User: The target is a Sushi domain-containing protein from Episquamata.

Target sequence: MKIWLICFAPFLLYFQSGSGEGCGRPPPIENGDIINTPLIQYASGATVEYRCQRLYVMKGSSVVSCNNGNWMEAPVCLEPCIITTEEMDHYNIQLKWRRNQKIYAASGDTAEFSCKSGYIPQPSSPPFRALCTEGNLEYPLCVIKGR

Starting minibinder sequence: MSELDLLIEAFFKYIEKHVIDSNDPEKKMIAQHLFKKIIRELAKRNEEIKELLKEYPISKVARYYYDFYKFYKEYKDKLSPEEILIKFLKELKQ

Backbone model:
Amino acid sequence: MKIWLICFAPFLLYFQSGSGEGCGRPPPIENGDIINTPLIQYASGATVEYRCQRLYVMKGSSVVSCNNGNWMEAPVCLEPCIITTEEMDHYNIQLKWRRNQKIYAASGDTAEFSCKSGYIPQPSSPPFRALCTEGNLEYPLCVIKGR
Amino acid sequence: MSELDLLIEAFFKYIEKHVIDSNDPEKKMIAQHLFKKIIRELAKRNEEIKELLKEYPISKVARYYYDFYKFYKEYKDKLSPEEILIKFLKELKQ
């Protein structure tokens, strides 16, 4: 006579897991993406890290977490200002420093101009040190000297 | 000359000078930014454009800068810049 009692008590507890509702895919952003390998499902408390494309400045948190089924707000990649010769020729301006100065200004940065040879500032010109704001930059204006 | 006229001229000159004969990604990026400037200026002036852009964001429209270049040339003698962009945006939604 032998008695082998095998208890199966733990069967009911094995699918109690996680402390909160998970999330689906992180929200996409314009001009940037997550650097992590994308998953179709994330646990509550999981994080992803966003990166903007070159020249774009990030606004908000680069690291975003899943909180009970909801992703925190994704960051925004702010538009740079691009300064072309076509535009500068129209306003009779050039970049103030050497010719190889950067033609890109990140949002929040400034670009500094001077008049082309033979031109002088128009009295009502916007400032020659121009602020870039989300892809927008107000150009100064130069007019031909004394003609 | 208006701000809009300058933006359109800069866009066209850039594409014709730098983009048509090039596969350079940076030149394509610059063309997209020039198109975005046109779209933003027109949206300031036109409520229908503002409404259409709620459904189809500027960054997605900008990817079609070359299609817009061709489209604008076809209609520039018939329609205003605002009307051209409205027509373009409605056709992209389809």

Every structure and binding outcome discussed here is computed rather than measured.

Summarise the predicted effect of the binder substitution Lys13Asp on binding.

Advisor: Predicted binding is essentially unaltered. Lys13, in the binder's first helix, rests against the target's Glu86. The shorter, acidic Asp keeps that contact and adds a hydrogen bond to the target's His90, which may offset putting an acid beside a glutamate. The starting design remains the parent sequence.

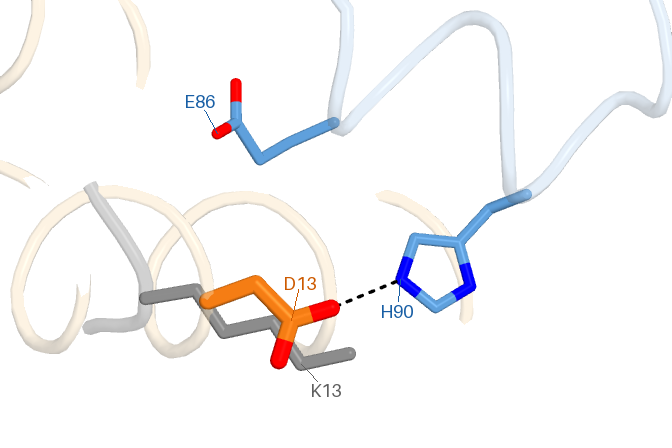
Lys13Asp near the target's Glu86 and His90, with the old side chain in gray, the new one in orange and target residues in blue. Dashes in these pictures mark polar contacts in a single prediction; the text counts only contacts that most of the models share.

User: Tighter or looser binding after Ala10Arg, His33Tyr and Lys37His together?

Advisor: Far looser, as predicted, with no reliable bound arrangement. In the parent, Ala10 only grazes the target's Glu86 and Glu87. His33, in the binder's second helix, hydrogen-bonds to the target's Tyr56 and Glu79 and lies against Pro80 and Ile82. Binder Lys37 forms a salt bridge with the target's Glu87 and a hydrogen bond to the Ile82 backbone.

Arg and Tyr may be too bulky here, and His lacks lysine's reach and dependable charge. No single substitution can be blamed, and all are dropped.

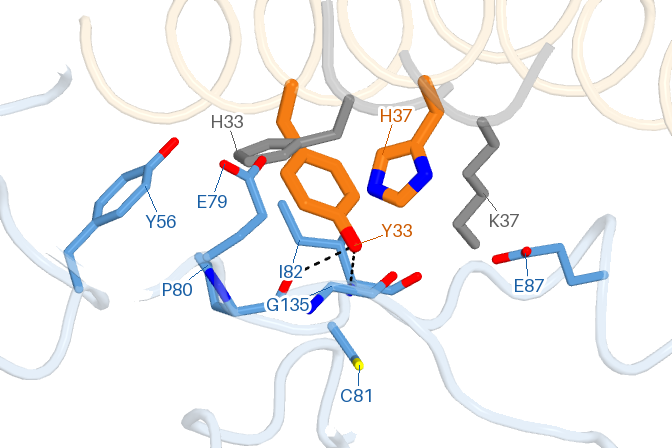
His33Tyr and Lys37His with target residues including Tyr56, Glu79, Ile82 and Glu87.

User: Does Leu34Ile strengthen binding to the target?

Advisor: No, predicted binding stays about the same. Both hydrophobic side chains sit against the target's Thr84 from the second helix, so the position seems to accept either shape. Elsewhere, binder His33 loses its hydrogen bond to the target's Glu79, and binder Glu3 comes close to the like-charged target Glu87. The parent keeps Leu34.

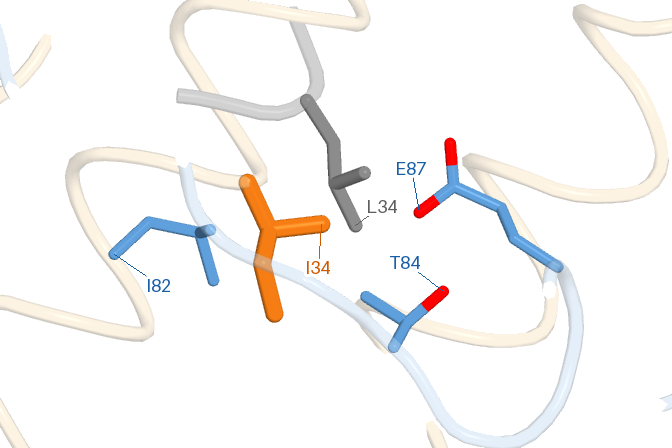
Leu34Ile beside the target's Ile82, Thr84 and Glu87.

User: What is the binding consequence of Glu3Lys?

Advisor: Enhanced binding is predicted. Glu3, early in the first helix, just brushes the target's Tyr91, and Lys3 has no lasting target contact. The benefit may be electrostatic, since a positive charge replaces a negative one near the target's acidic Glu86 and Glu87. Binder Glu9, Ala10 and Leu34 also settle against the target's His90, Glu86 and Glu87, respectively. This mutant becomes the parent sequence.

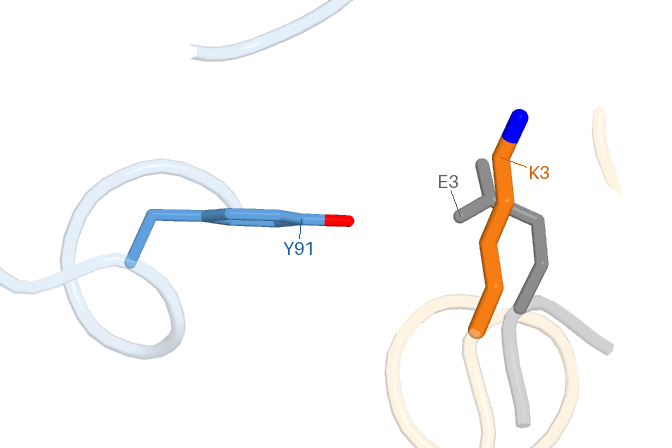
Glu3Lys near the target's Tyr91.

User: Is binding tighter or looser with Leu7Met, Met29Phe and Tyr64Lys?

Advisor: Neither, really, according to the prediction. Met29, in the second helix, only skims the target's Leu55 and Ile82, whereas Phe lays its ring against the target's Tyr56, Ile82 and Tyr104. Met7 loses Leu7's faint contact with the target's Glu87, and position 64, in the fourth helix, engages the target in neither form. The extra packing brings no net gain in this combination, so the parent is unchanged.

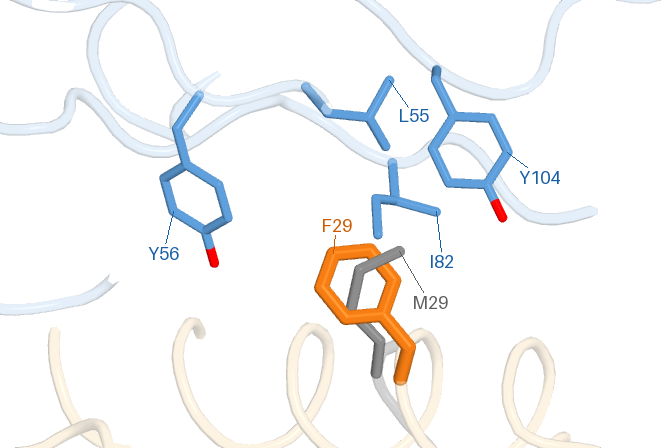
Met29Phe among the target's Leu55, Tyr56, Ile82 and Tyr104.

User: Does Ser59Glu make the binder hold more strongly?

Advisor: No, modelled binding is about level. Ser59, in the fourth helix, hydrogen-bonds to the target's Glu30. Glu59 still touches that residue but loses the bond and brings negative charge near both Glu30 and the target's Glu79. That looks unfavorable, and the contacts do not explain why it is tolerated. Ser59 stays.

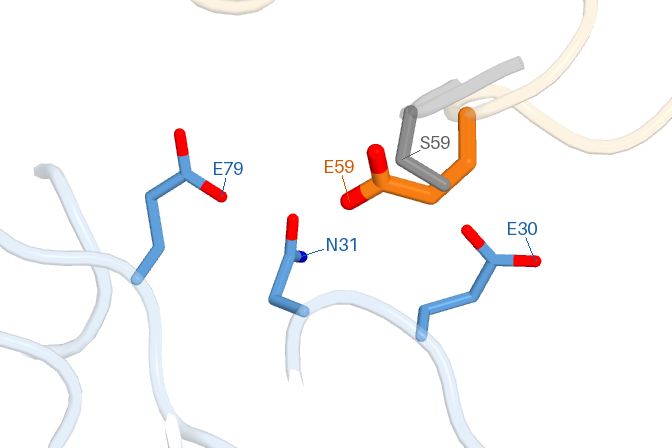
Ser59Glu near the target's Glu30, Asn31 and Glu79.

User: Summarise what Glu9Ser does to binding.

Advisor: Predicted binding is little changed. Glu9, in the first helix, leans on the target's His90, while the small serine hydrogen-bonds to it instead. One interaction appears to stand in for the other, and the parent retains Glu9.

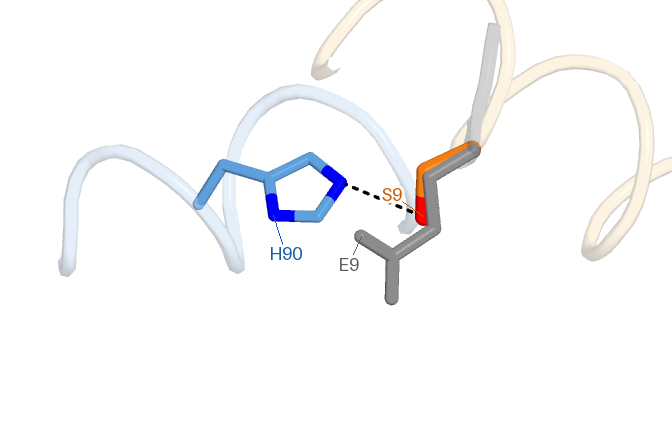
Glu9Ser beside the target's His90.

User: Tighter or looser after Leu6Lys, Met29Phe and Tyr64Lys?

Advisor: Tighter, in the prediction. Leu6, in the first helix, contacts the target's His90 and makes a backbone hydrogen bond to it. Lys6 loses that bond but lies along both His90 and the target's Tyr91. Phe29 replaces methionine's glancing contacts with packing against the target's Leu55, Tyr56, Ile82 and Tyr104, while Lys64 stays out of the interface. Binder Met1 also gains contact with His90, and binder His33 a hydrogen bond to Tyr56.

Phe29 and Lys64 gave no gain alongside Leu7Met, which points toward Lys6 without isolating it. Lysine's long hydrocarbon stem can cover aromatic rings, and its charge may suit the nearby target glutamates. All three substitutions join Lys3 in the new parent sequence.

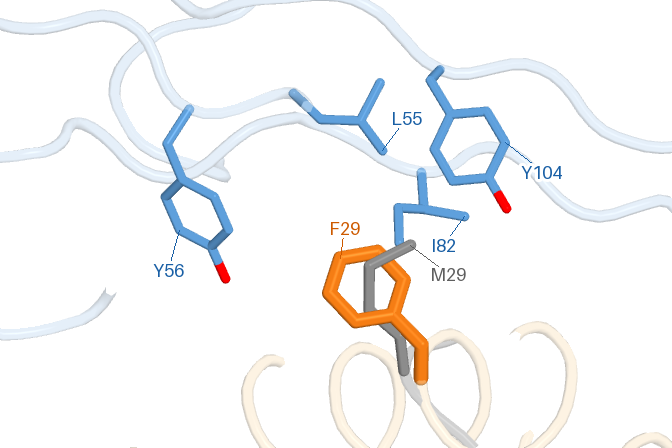
Met29Phe with the target's Leu55, Tyr56, Ile82 and Tyr104.

User: Does Leu7Tyr strengthen binding?

Advisor: No, predicted binding gets much weaker. Leu7 has only a marginal contact with the target's Glu87, and Tyr7 has no stable one. Binder His33 also loses its hydrogen bond to the target's Tyr56. These changes hardly explain so large a drop, though the bulky ring might disturb how the first helix sits. Leu7 is kept.

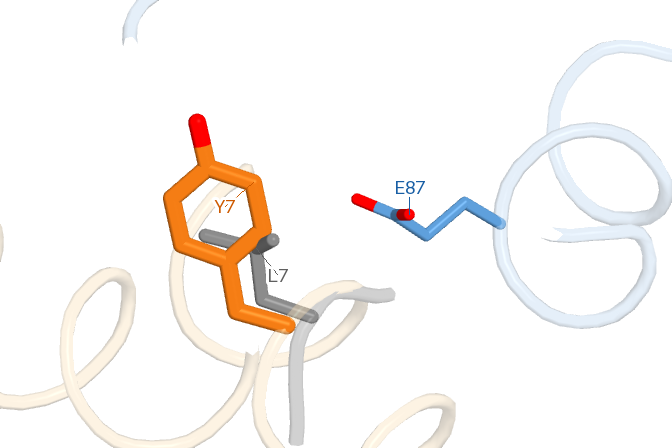
Leu7Tyr near the target's Glu87.

User: How does the Leu34Met mutant affect binding?

Advisor: Computed binding is roughly unaltered. Leu34 touches the target's Thr84 and Glu87, and the flexible methionine keeps only the Glu87 contact. As with Ile, a similarly sized hydrophobic residue seems adequate. The parent stays as it is.

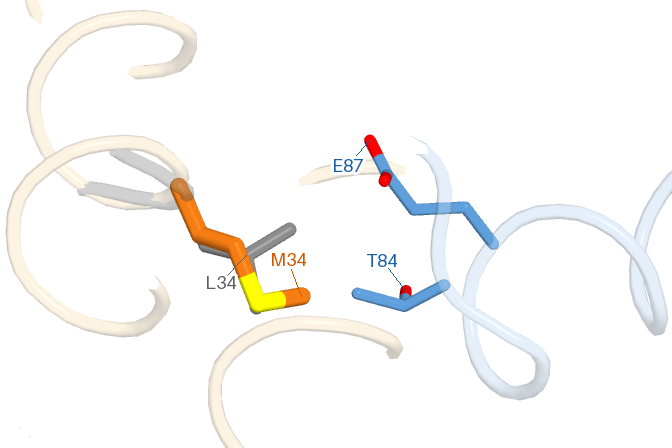
Leu34Met beside the target's Thr84 and Glu87.

User: Tighter or looser binding after Lys90Glu in the binder?

Advisor: Neither is predicted. This position is in the fifth helix, and neither side chain engages the target, which probably explains why reversing the charge matters so little. Lys90 remains.

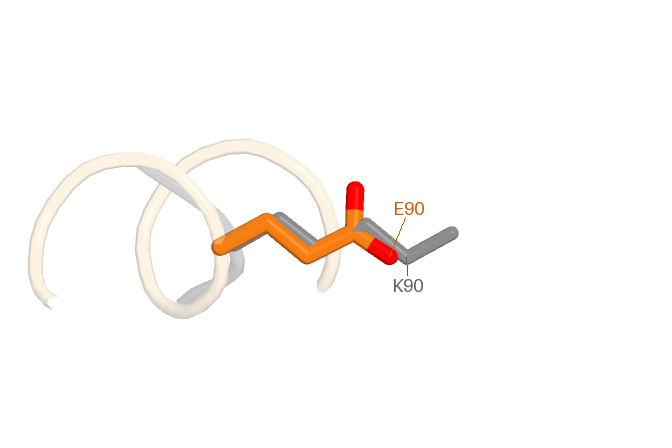
Lys90Glu, with no target residue close enough to be drawn.

User: Do Lys6Leu, Leu34Met and Tyr75Asn together strengthen binding?

Advisor: No, binding is expected to get weaker. Leu6 keeps the contact with the target's His90 but loses Tyr91, and Met34 draws back from the target's Thr84 and Glu87. Position 75, in the fourth helix, makes no target contact either way. Binder Met1 also leaves His90, and binder His33 trades its hydrogen bond to the target's Tyr56 for one to the Ile82 backbone.

Leu34Met alone was neutral, so losing Lys6 is a plausible cause, although Tyr75Asn could contribute. None is adopted.

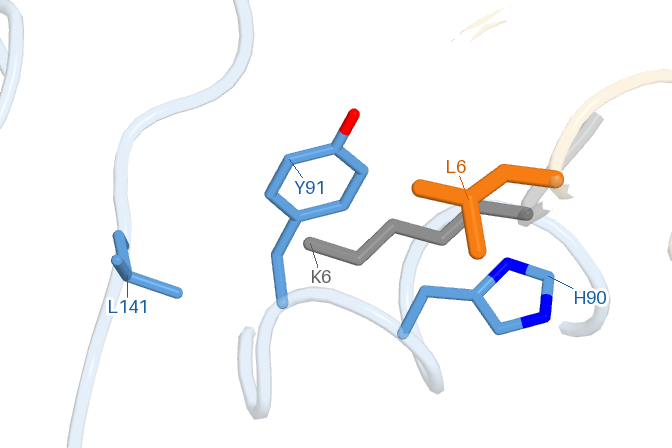
Lys6Leu near the target's His90, Tyr91 and Leu141.

User: Summarise the binding consequence of Arg63Glu.

Advisor: Predicted binding is about the same. Neither Arg nor Glu at this fourth-helix position holds a target contact. Binder His33 again switches its hydrogen bond from the target's Tyr56 to the Ile82 backbone, suggesting that this switch alone costs little. The parent keeps Arg63.

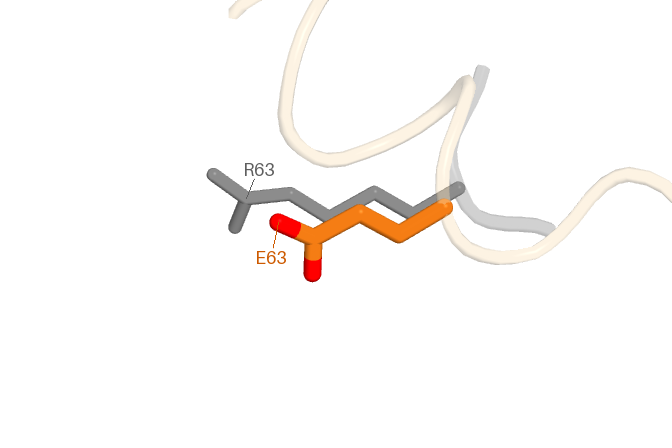
Arg63Glu, with no target residue near enough to be shown.

User: Tighter or looser with Lys6Leu, Lys13Asp and Glu48Lys?

Advisor: Much looser, by prediction. Leu6 touches the target's His90 and Tyr91, as Lys6 does. Asp13 keeps the contact with the target's Glu86 and adds a hydrogen bond to His90, while position 48, in the third helix, stays off the target. Binder Arg40 gains a salt bridge to the target's Glu79, but binder Met1, Glu26 and Lys36 lose packing against the target's His90, Tyr104 and Glu79, respectively.

Lys13Asp was neutral in the starting design. Combined with Lys6Leu, though, it makes the first helix considerably more negative beside an acidic patch, which may explain the drop. An effect of Glu48Lys cannot be excluded. The parent is retained.

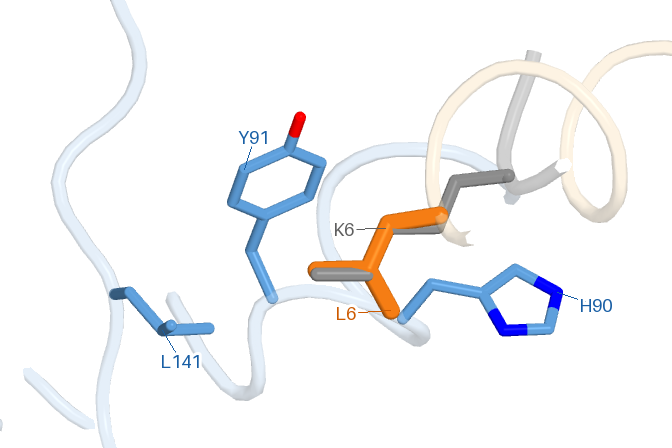
Lys6Leu alongside the target's His90, Tyr91 and Leu141.

User: Does combining Lys6Leu, Leu34Met and Glu47Pro strengthen binding?

Advisor: No, modelled binding gets weaker. Leu6 preserves the contacts with the target's His90 and Tyr91, but binder Met1 again leaves His90. Met34 keeps the target's Thr84 and loses Glu87. Position 47 does not engage the target, though proline could strain the third helix.

Every mutant that restores Leu6 fares worse, even when it touches the same target residues. That suggests lysine's charge matters, but other substitutions always accompany the change. These three are dropped.

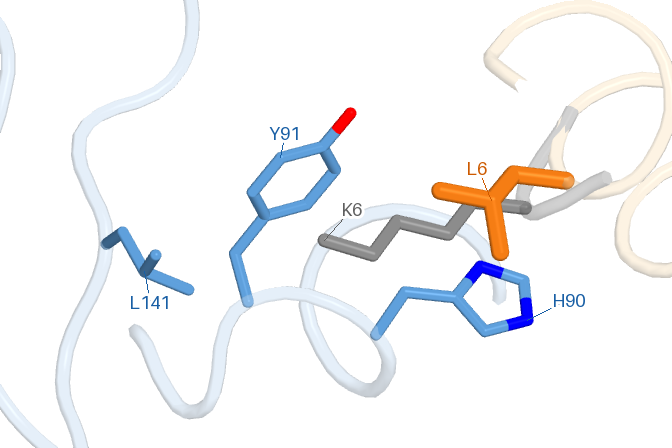
Lys6Leu next to the target's His90, Tyr91 and Leu141.

User: Which design is best overall, and what does this target want from a binder?

Advisor: The best carries Glu3Lys, Leu6Lys, Met29Phe and Tyr64Lys. Its predicted binding is far better than the starting design's, and its interface is modelled with confidence.

Final sequence: MSKLDKLIEAFFKYIEKHVIDSNDPEKKFIAQHLFKKIIRELAKRNEEIKELLKEYPISKVARKYYDFYKFYKEYKDKLSPEEILIKFLKELKQ

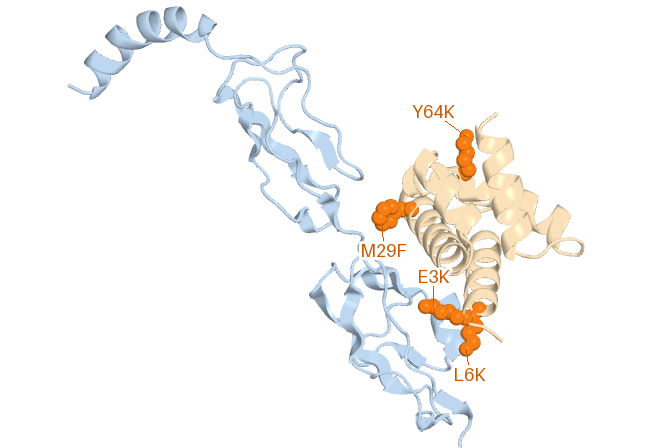
The final complex, with the target in pale blue, the binder in pale orange and side chains that differ from the start as orange spheres.

The predictions favor an interface carried by the binder's first two helices. The first covers the target's Glu86, Glu87, His90 and Tyr91. It does best with lysine at position 3 and probably at position 6, which can offer both charge and packing.

In the second helix, the best design has aromatic Phe29 against the target's Leu55, Tyr56, Ile82 and Tyr104, although its separate benefit is unproven. Position 34 accepts a medium-sized hydrophobic residue near the target's Thr84 and Glu87. Around these, binder His33 hydrogen-bonds to the target's Tyr56 and Glu79, binder Glu26 hydrogen-bonds to Tyr104, and binder Lys36 and Lys37 form salt bridges with Glu79 and Glu87. Binder positions 9, 59, 63 and 90 tolerate the substitutions tried.

The predictions argue against tyrosine at position 7, against stripping positive charge from positions 6 and 13 together, and against combining bulkier residues at 10 and 33 with the loss of Lys37.